# Editing a nanobody against a HigA family antidote protein

The target was a bacterial addiction module antidote protein of the HigA family.

Target sequence: MSVDRRPLERRPTPPGRFIQNDILEEHGLTQDQLAQRLRVSRLTINELVNGKRALTAAMALRLSQLTGQSIEYWLNLQQAVDIWDARSASGGEAVKEIEPLTTSSS

Starting nanobody, numbered sequentially along the chain: EVQLVESGGGLVQPGGSLRLSCTASGMSSPLYYMGWYRQAPGNQRELAATIDGASDTEYADSVKGRFTISRDKNTVYLQMNSLKPEDTAVYYCHLGLYGLGGEQIDYWGQGTQVTVSS

The structures here were all modeled, so every effect on binding is a prediction and none is a measurement.

## A to Q at position 54, G to I at position 102

This candidate was predicted to bind more weakly than the starting design, which remained the reference. In CDR2, the binder's A54 had rested against the target's helical R17 and F18. In CDR3, G102 had hydrogen-bonded backbone to backbone with target L8. Either larger side chain may have crowded its site, but the candidate could not be placed reliably.

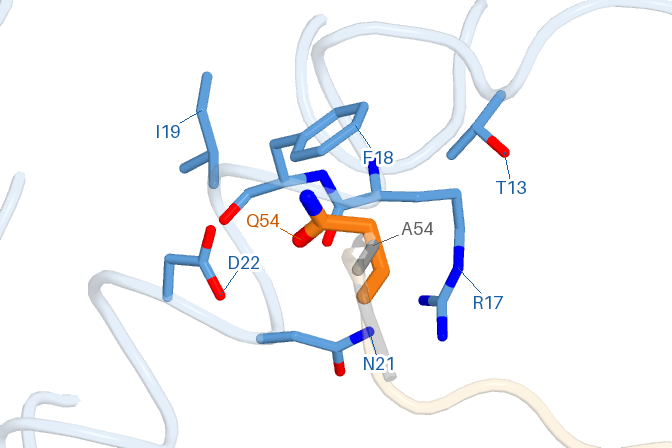
A to Q at position 54, laid onto the earlier pose near target R17, F18 and N21, with the old side chain gray, the new one orange and target residues blue. Only one of the repeated predictions is pictured each time, with dashes for its possible hydrogen bonds; the text counts only contacts that most of the models share.

## Q to D at position 104, D to W at position 106

These CDR3 edits scored level with the reference and were not kept. Both positions retained their backbone hydrogen bonds, 104 to target R6 and 106 to target D4. Tryptophan gave up aspartate's salt bridge with R6 and lay against D4 and R6 instead. Backbone pairing can survive very different side chains, which may explain the tolerance.

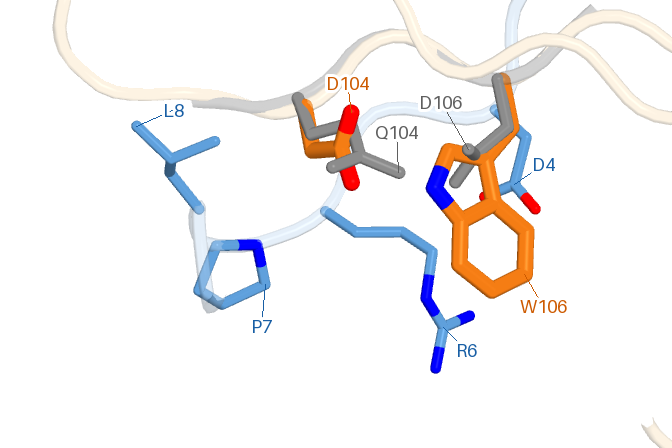
Q to D at position 104 and D to W at position 106, beside target D4, R6 and L8.

## L to F at position 31, G to Y at position 53, D to Y at position 106

Together, these edits were expected to reduce affinity sharply, and no trustworthy pose emerged. The binder's CDR1 residue L31 had nestled against target F18 and L77, while G53 grazed F18 and D22. Since position 106 had just accommodated tryptophan, crowding from the aromatic rings near F18 seemed the likelier cause.

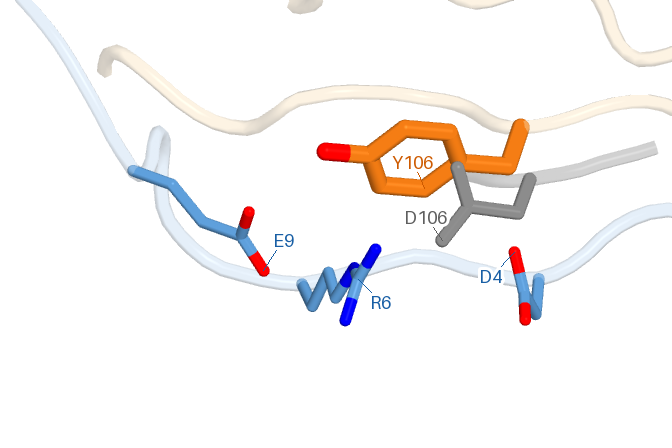
D to Y at position 106, near target D4, R6 and E9.

## A to V at position 54, D to N at position 106

Predicted binding was about unchanged, so the reference stayed. The binder's V54 spread across target T13, R17, F18 and N21, while its neighbors T50, D52 and D56 gained polar contacts with target R10. Uncharged N106 held the backbone bond to target D4 but lost the R6 salt bridge. Gains and losses may have canceled.

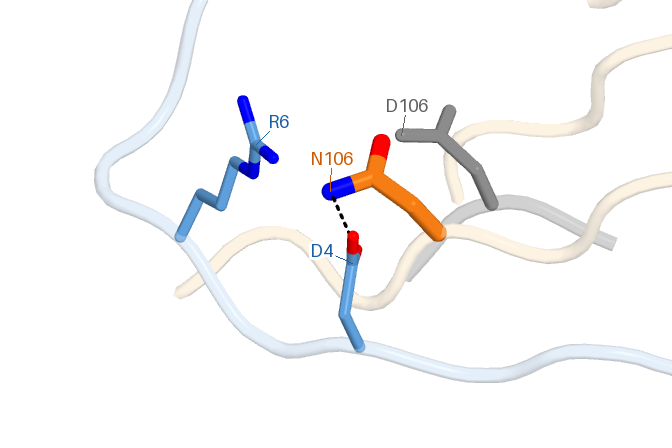
D to N at position 106, beside target D4 and R6.

## A to V at position 54, I to L at position 105, D to N at position 106

This candidate also scored alongside the reference and was set aside. It differed from the previous one only at position 105, where leucine lost isoleucine's contact with target R5. The binder's hold on target M1, S2 and D4 loosened too. Isoleucine's preference for extended strands could explain that shift, though the overall prediction hardly registered it.

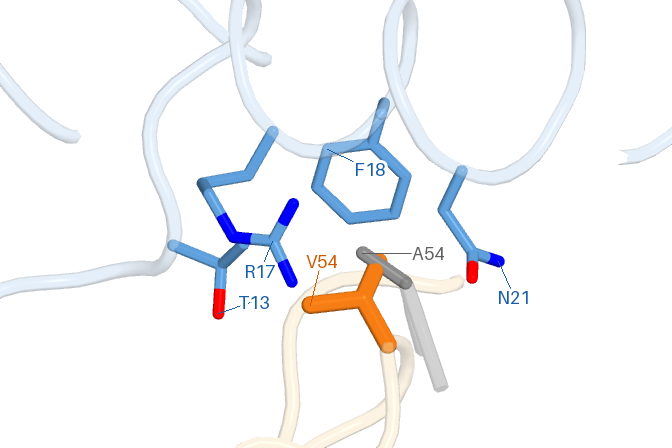
A to V at position 54, among target T13, R17, F18 and N21.

## G to L at position 99, D to S at position 106

The pair was predicted to bind more tightly and became the reference. In CDR3, L99 brushed target R5, where glycine had made no lasting contact. The binder's S106 preserved the backbone bond to target D4 without the R6 salt bridge. These contacts did little to explain the gain, although replacing a flexible glycine may have steadied the loop.

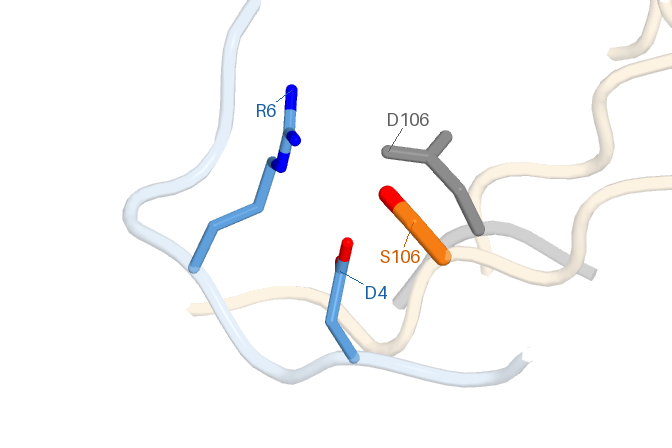
D to S at position 106, next to target D4 and R6.

## Q to L at position 104, S to R at position 106

With these edits the design scored far below the new reference and had no dependable pose. The binder's Q104 and S106 had paired with the target backbone at R6 and D4. Arginine brought positive charge toward an arginine-rich segment and leucine removed a polar amide, so either could have been responsible.

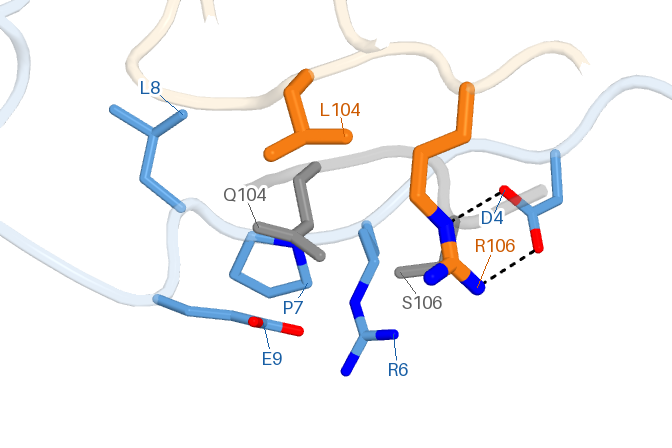
Q to L at position 104 and S to R at position 106, near target D4, R6 and L8.

## G to S at position 53, G to L at position 101

A large enhancement of affinity was expected, and this candidate took over as the reference. Serine's hydroxyl let binder position 53 hydrogen-bond to target T13, where glycine had only skimmed F18. The backbone bond from position 101 moved from target R87 to Q79.

The change spread further. The binder's L31 reached target T13 and Y33 engaged L8 and E9, while G102 and Q104 gave up their backbone pairing with L8 and R6. The benefit may have come from this broader resettling, and neither edit could be credited alone.

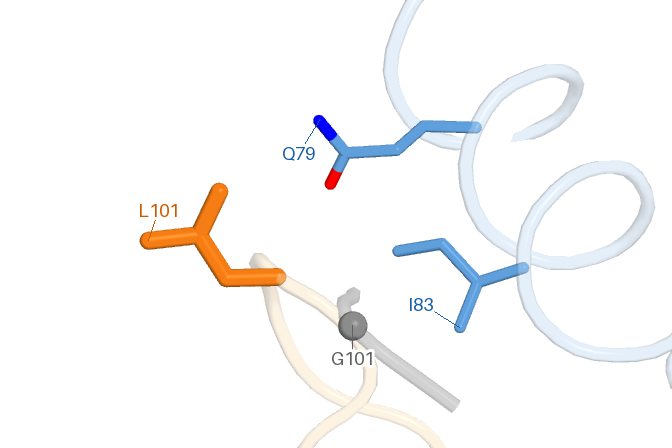
G to L at position 101 near target Q79 and I83, with the old binder laid onto the new pose.

## E to Q at position 103, Q to M at position 104

Much weaker binding was predicted for this CDR3 pair. Neutralizing the binder's E103 removed its salt bridge with target R5. Methionine could not reproduce Q104's side-chain hydrogen bond to the backbone of target L8, and paired with the R6 backbone instead. The loss of these polar anchors plausibly drove the decline.

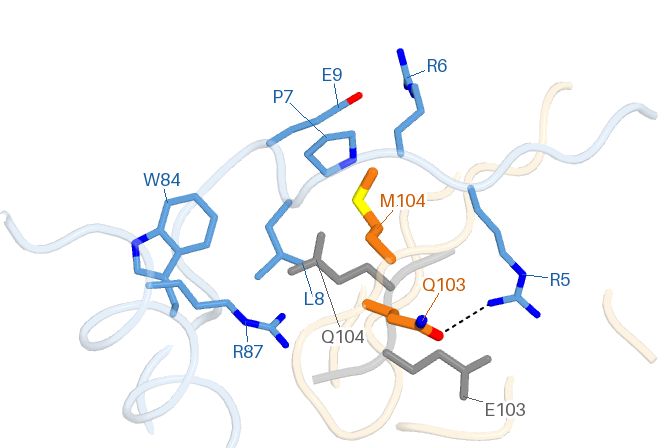
E to Q at position 103 and Q to M at position 104, near target R5, R6, L8 and E9.

## G to L at position 96, L to I at position 101

The candidate scored well below the reference. At the base of CDR3, G96 had sat lightly against target L8, whereas leucine leaned on R10. The binder's I101 lost the backbone bond to target Q79, and Y33 and Y37 let go of target E9. Added bulk at 96 may have displaced this target loop, though the edit at 101 could also have mattered.

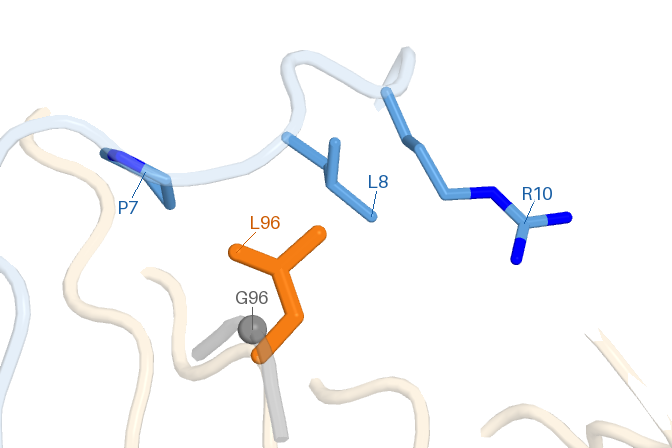
G to L at position 96, beside target P7, L8 and R10.

## Y to N at position 33, D to N at position 56

These edits were expected to reduce affinity greatly. In CDR1, Y33 had lain against target L8 and R10 and hydrogen-bonded to the E9 backbone, but the shorter asparagine made no stable contact. In CDR2, N56 lacked the charge for aspartate's salt bridge with target R17. New contacts from the binder's P30 and K73 apparently could not compensate.

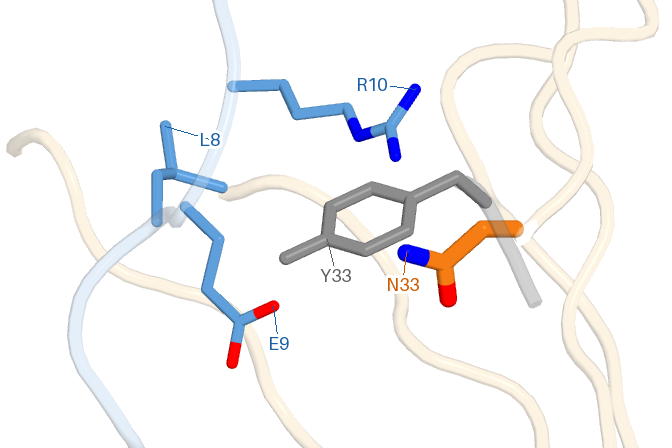
Y to N at position 33, near target L8, E9 and R10.

## Y to F at position 33, S to I at position 53

This design was predicted to bind far more weakly than the reference. Each edit removed a hydroxyl. The binder's F33 still met target R10 but lost L8 and the bond to E9. Its I53 traded the hydrogen bond to target T13 for packing against T13 and F18 and a backbone bond to N21. Nonpolar contact seemed a poor substitute at one or both sites.

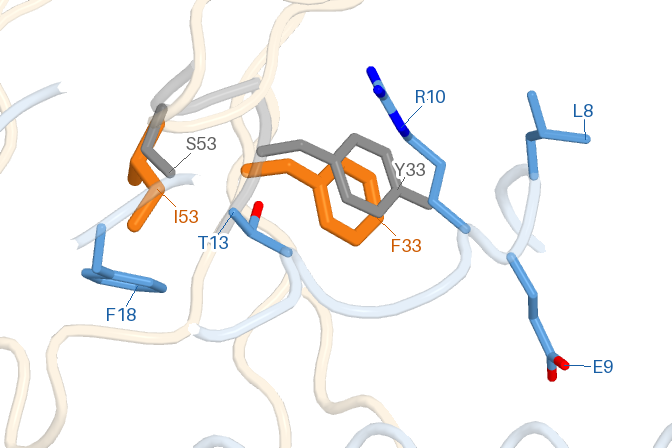
Y to F at position 33 and S to I at position 53, with target L8, E9, R10, T13 and F18.

## Y to R at position 98, G to Q at position 102

The result was a score far below the reference. The binder's Y98 ring had touched target L8, P12 and W84, a largely nonpolar patch suited to an aromatic residue. Arginine kept L8 and hydrogen-bonded to N76 but left the rest. Binder Q102 exchanged the bond to target R87 for contacts with L8, A80 and I83, which apparently did not make up for the losses.

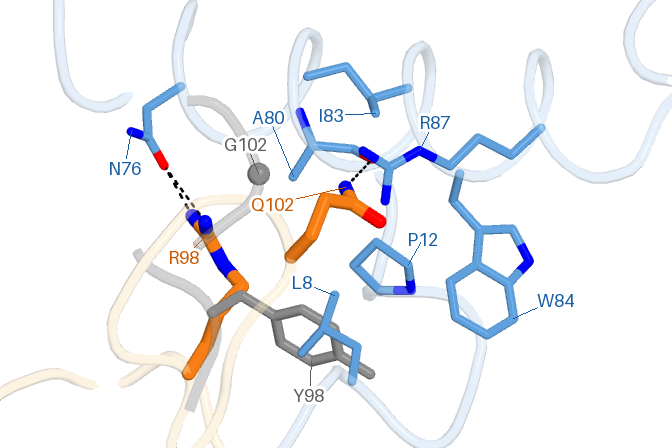
Y to R at position 98 and G to Q at position 102, among target L8, P12, N76, I83, W84 and R87.

## G to I at position 96, Q to Y at position 104

Affinity was expected to fall steeply, and the model found no convincing arrangement. The binder's G96 and Q104 had both bordered target L8, with glutamine bonding to its backbone. A branched side chain and an aromatic ring may have been too much for that space.

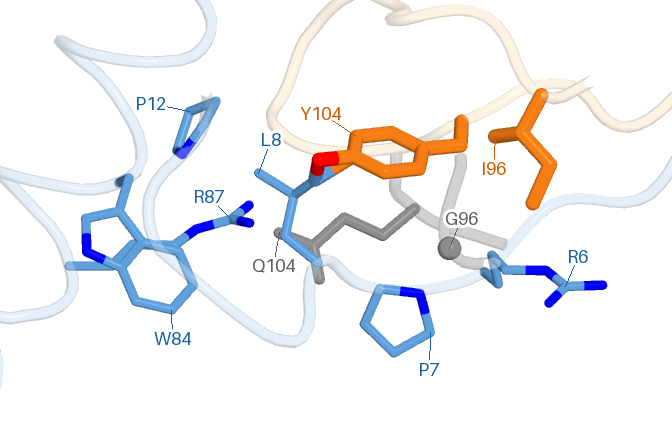
G to I at position 96 and Q to Y at position 104, around target R6, P7, L8 and W84.

## G to K at position 96, G to W at position 102

Replacing these CDR3 glycines gave much weaker predicted binding and an uncertain pose. The binder's G96 had been close to target L8, and the G102 backbone had bonded to target R87. Glycine takes little room and permits unusual backbone angles, and either property could have mattered.

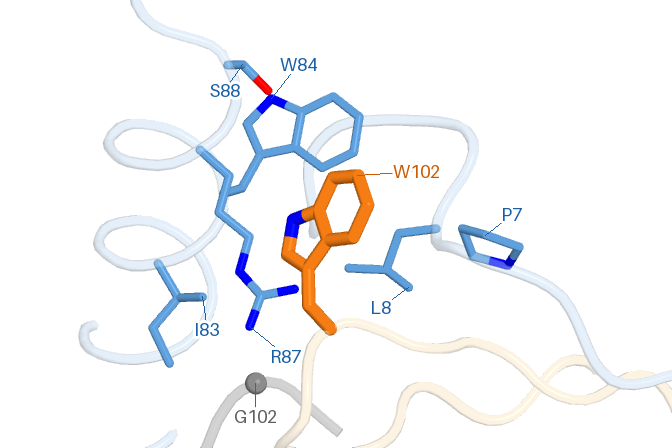
G to W at position 102, near target L8, I83, W84 and R87.

## P to L at position 30, L to S at position 100, Q to I at position 104

This combination scored far below the reference and could not be positioned with confidence. The binder's P30 had rested on target Y73, L100 on N76, and Q104 on L8. The edits removed proline's rigidity, a nonpolar surface and a hydrogen-bonding amide all at once, leaving the cause unresolved.

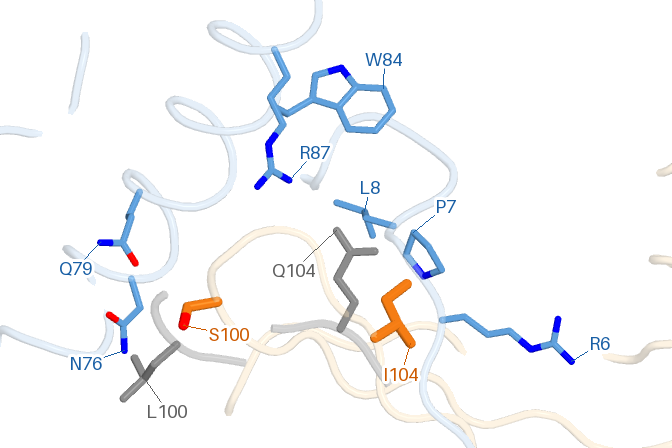
L to S at position 100 and Q to I at position 104, near target L8, N76 and Q79.

## L to N at position 97, Q to K at position 104

A severe reduction in affinity was expected, again without a reliable pose. The binder's L97 had made only glancing contact with target L8, so any cost of asparagine may have been internal to the nanobody. Lysine replaced Q104's amide with a positive charge, possibly unwelcome near the target's arginines.

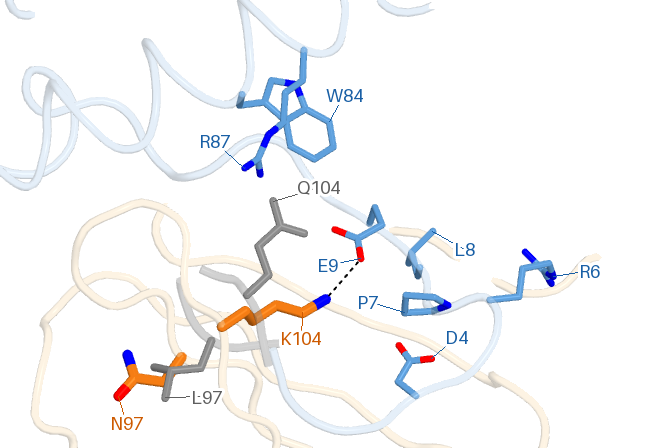
L to N at position 97 and Q to K at position 104, near target R6, L8 and R87.

## G to A at position 102, S to D at position 106

The candidate was predicted to bind much more weakly. Binder D106 regained the salt bridge with target R6 but lost the backbone bond to D4. The backbone at 102 switched from target R87 to L8, and binder Y33 slipped off L8. Even a methyl group at 102 may have disturbed the loop, although the aspartate could share the blame.

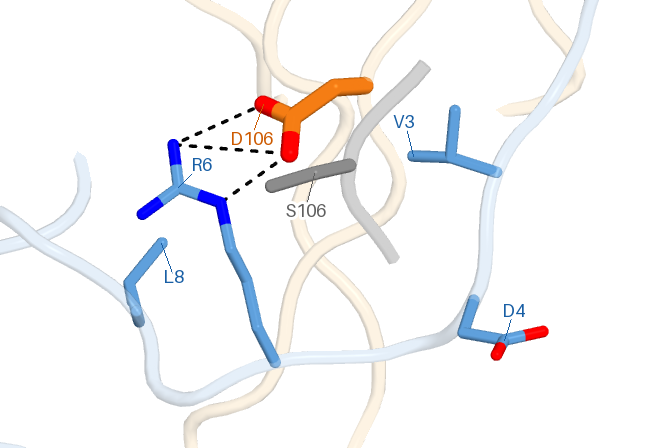
S to D at position 106, beside target V3, D4, R6 and L8.

## A to V at position 54, L to M at position 97, S to A at position 106

These edits were expected to enhance affinity, and the candidate became the reference. The binder's V54 covered target T13, R17, F18 and N21, where alanine had engaged only R17. M97 stayed in light contact with target L8, and A106 kept the backbone bond to target D4. Broader packing by valine was a plausible contributor, but it had brought no net gain in earlier combinations, and some contacts were lost here, including binder Y33's bond to target E9.

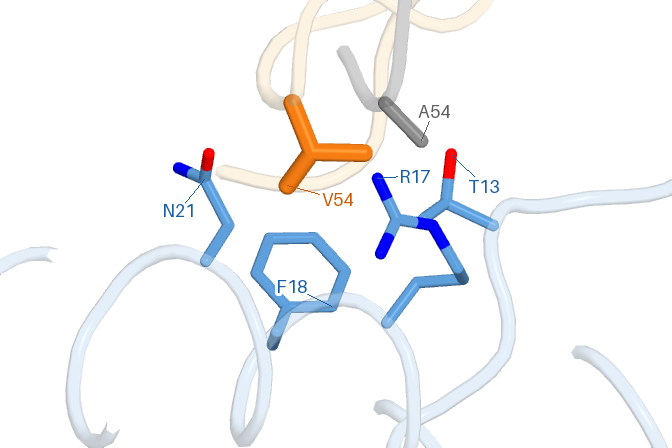
A to V at position 54, against target T13, R17, F18 and N21.

## The resulting nanobody

That candidate was the best overall, with a confidently modeled interface and far tighter predicted binding than the start. It carried S53, V54, M97, L99, L101 and A106.

Final sequence: EVQLVESGGGLVQPGGSLRLSCTASGMSSPLYYMGWYRQAPGNQRELAATIDSVSDTEYADSVKGRFTISRDKNTVYLQMNSLKPEDTAVYYCHLGMYLLLGEQIAYWGQGTQVTVSS

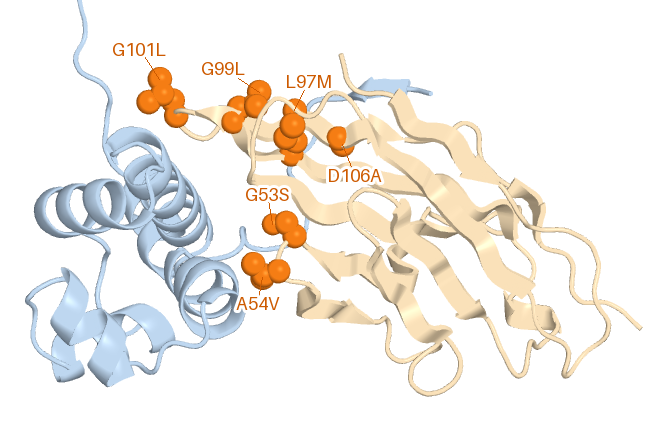
The whole final complex, with the target pale blue, the binder pale orange and side chains that differ from the start as orange spheres.

## What this target wants from a binder

The predictions favored an extended run of binder residues along the target's N-terminus, with the backbones of 106 and 108 bonded to target D4 and S2, and Y107 against M1 and V3. Small, uncharged serine or alanine at 106 featured in improved designs, and a salt bridge there appeared dispensable.

Elsewhere, they favored acidic side chains facing the target's arginines: binder E103 at R5, D52 at R10 and D56 at R17. Binder Y33 and Y98 supplied aromatic surface and hydroxyls along the target loop from L8 to P12. Binder L31 and V54 offered moderate nonpolar bulk near target F18, with a small polar serine at 53. Glutamine suited 104, where only aspartate, in an earlier reference, had appeared in a candidate that held level.

Leucines at 99 and 101 accompanied gains, but every candidate that replaced G96 or G102 scored lower. The predictions also argued against adding positive charge to CDR3, crowding target F18 with aromatic rings, or removing the tyrosines at 33 and 98. Because the edits came in combinations, these preferences remain inferences about individual positions.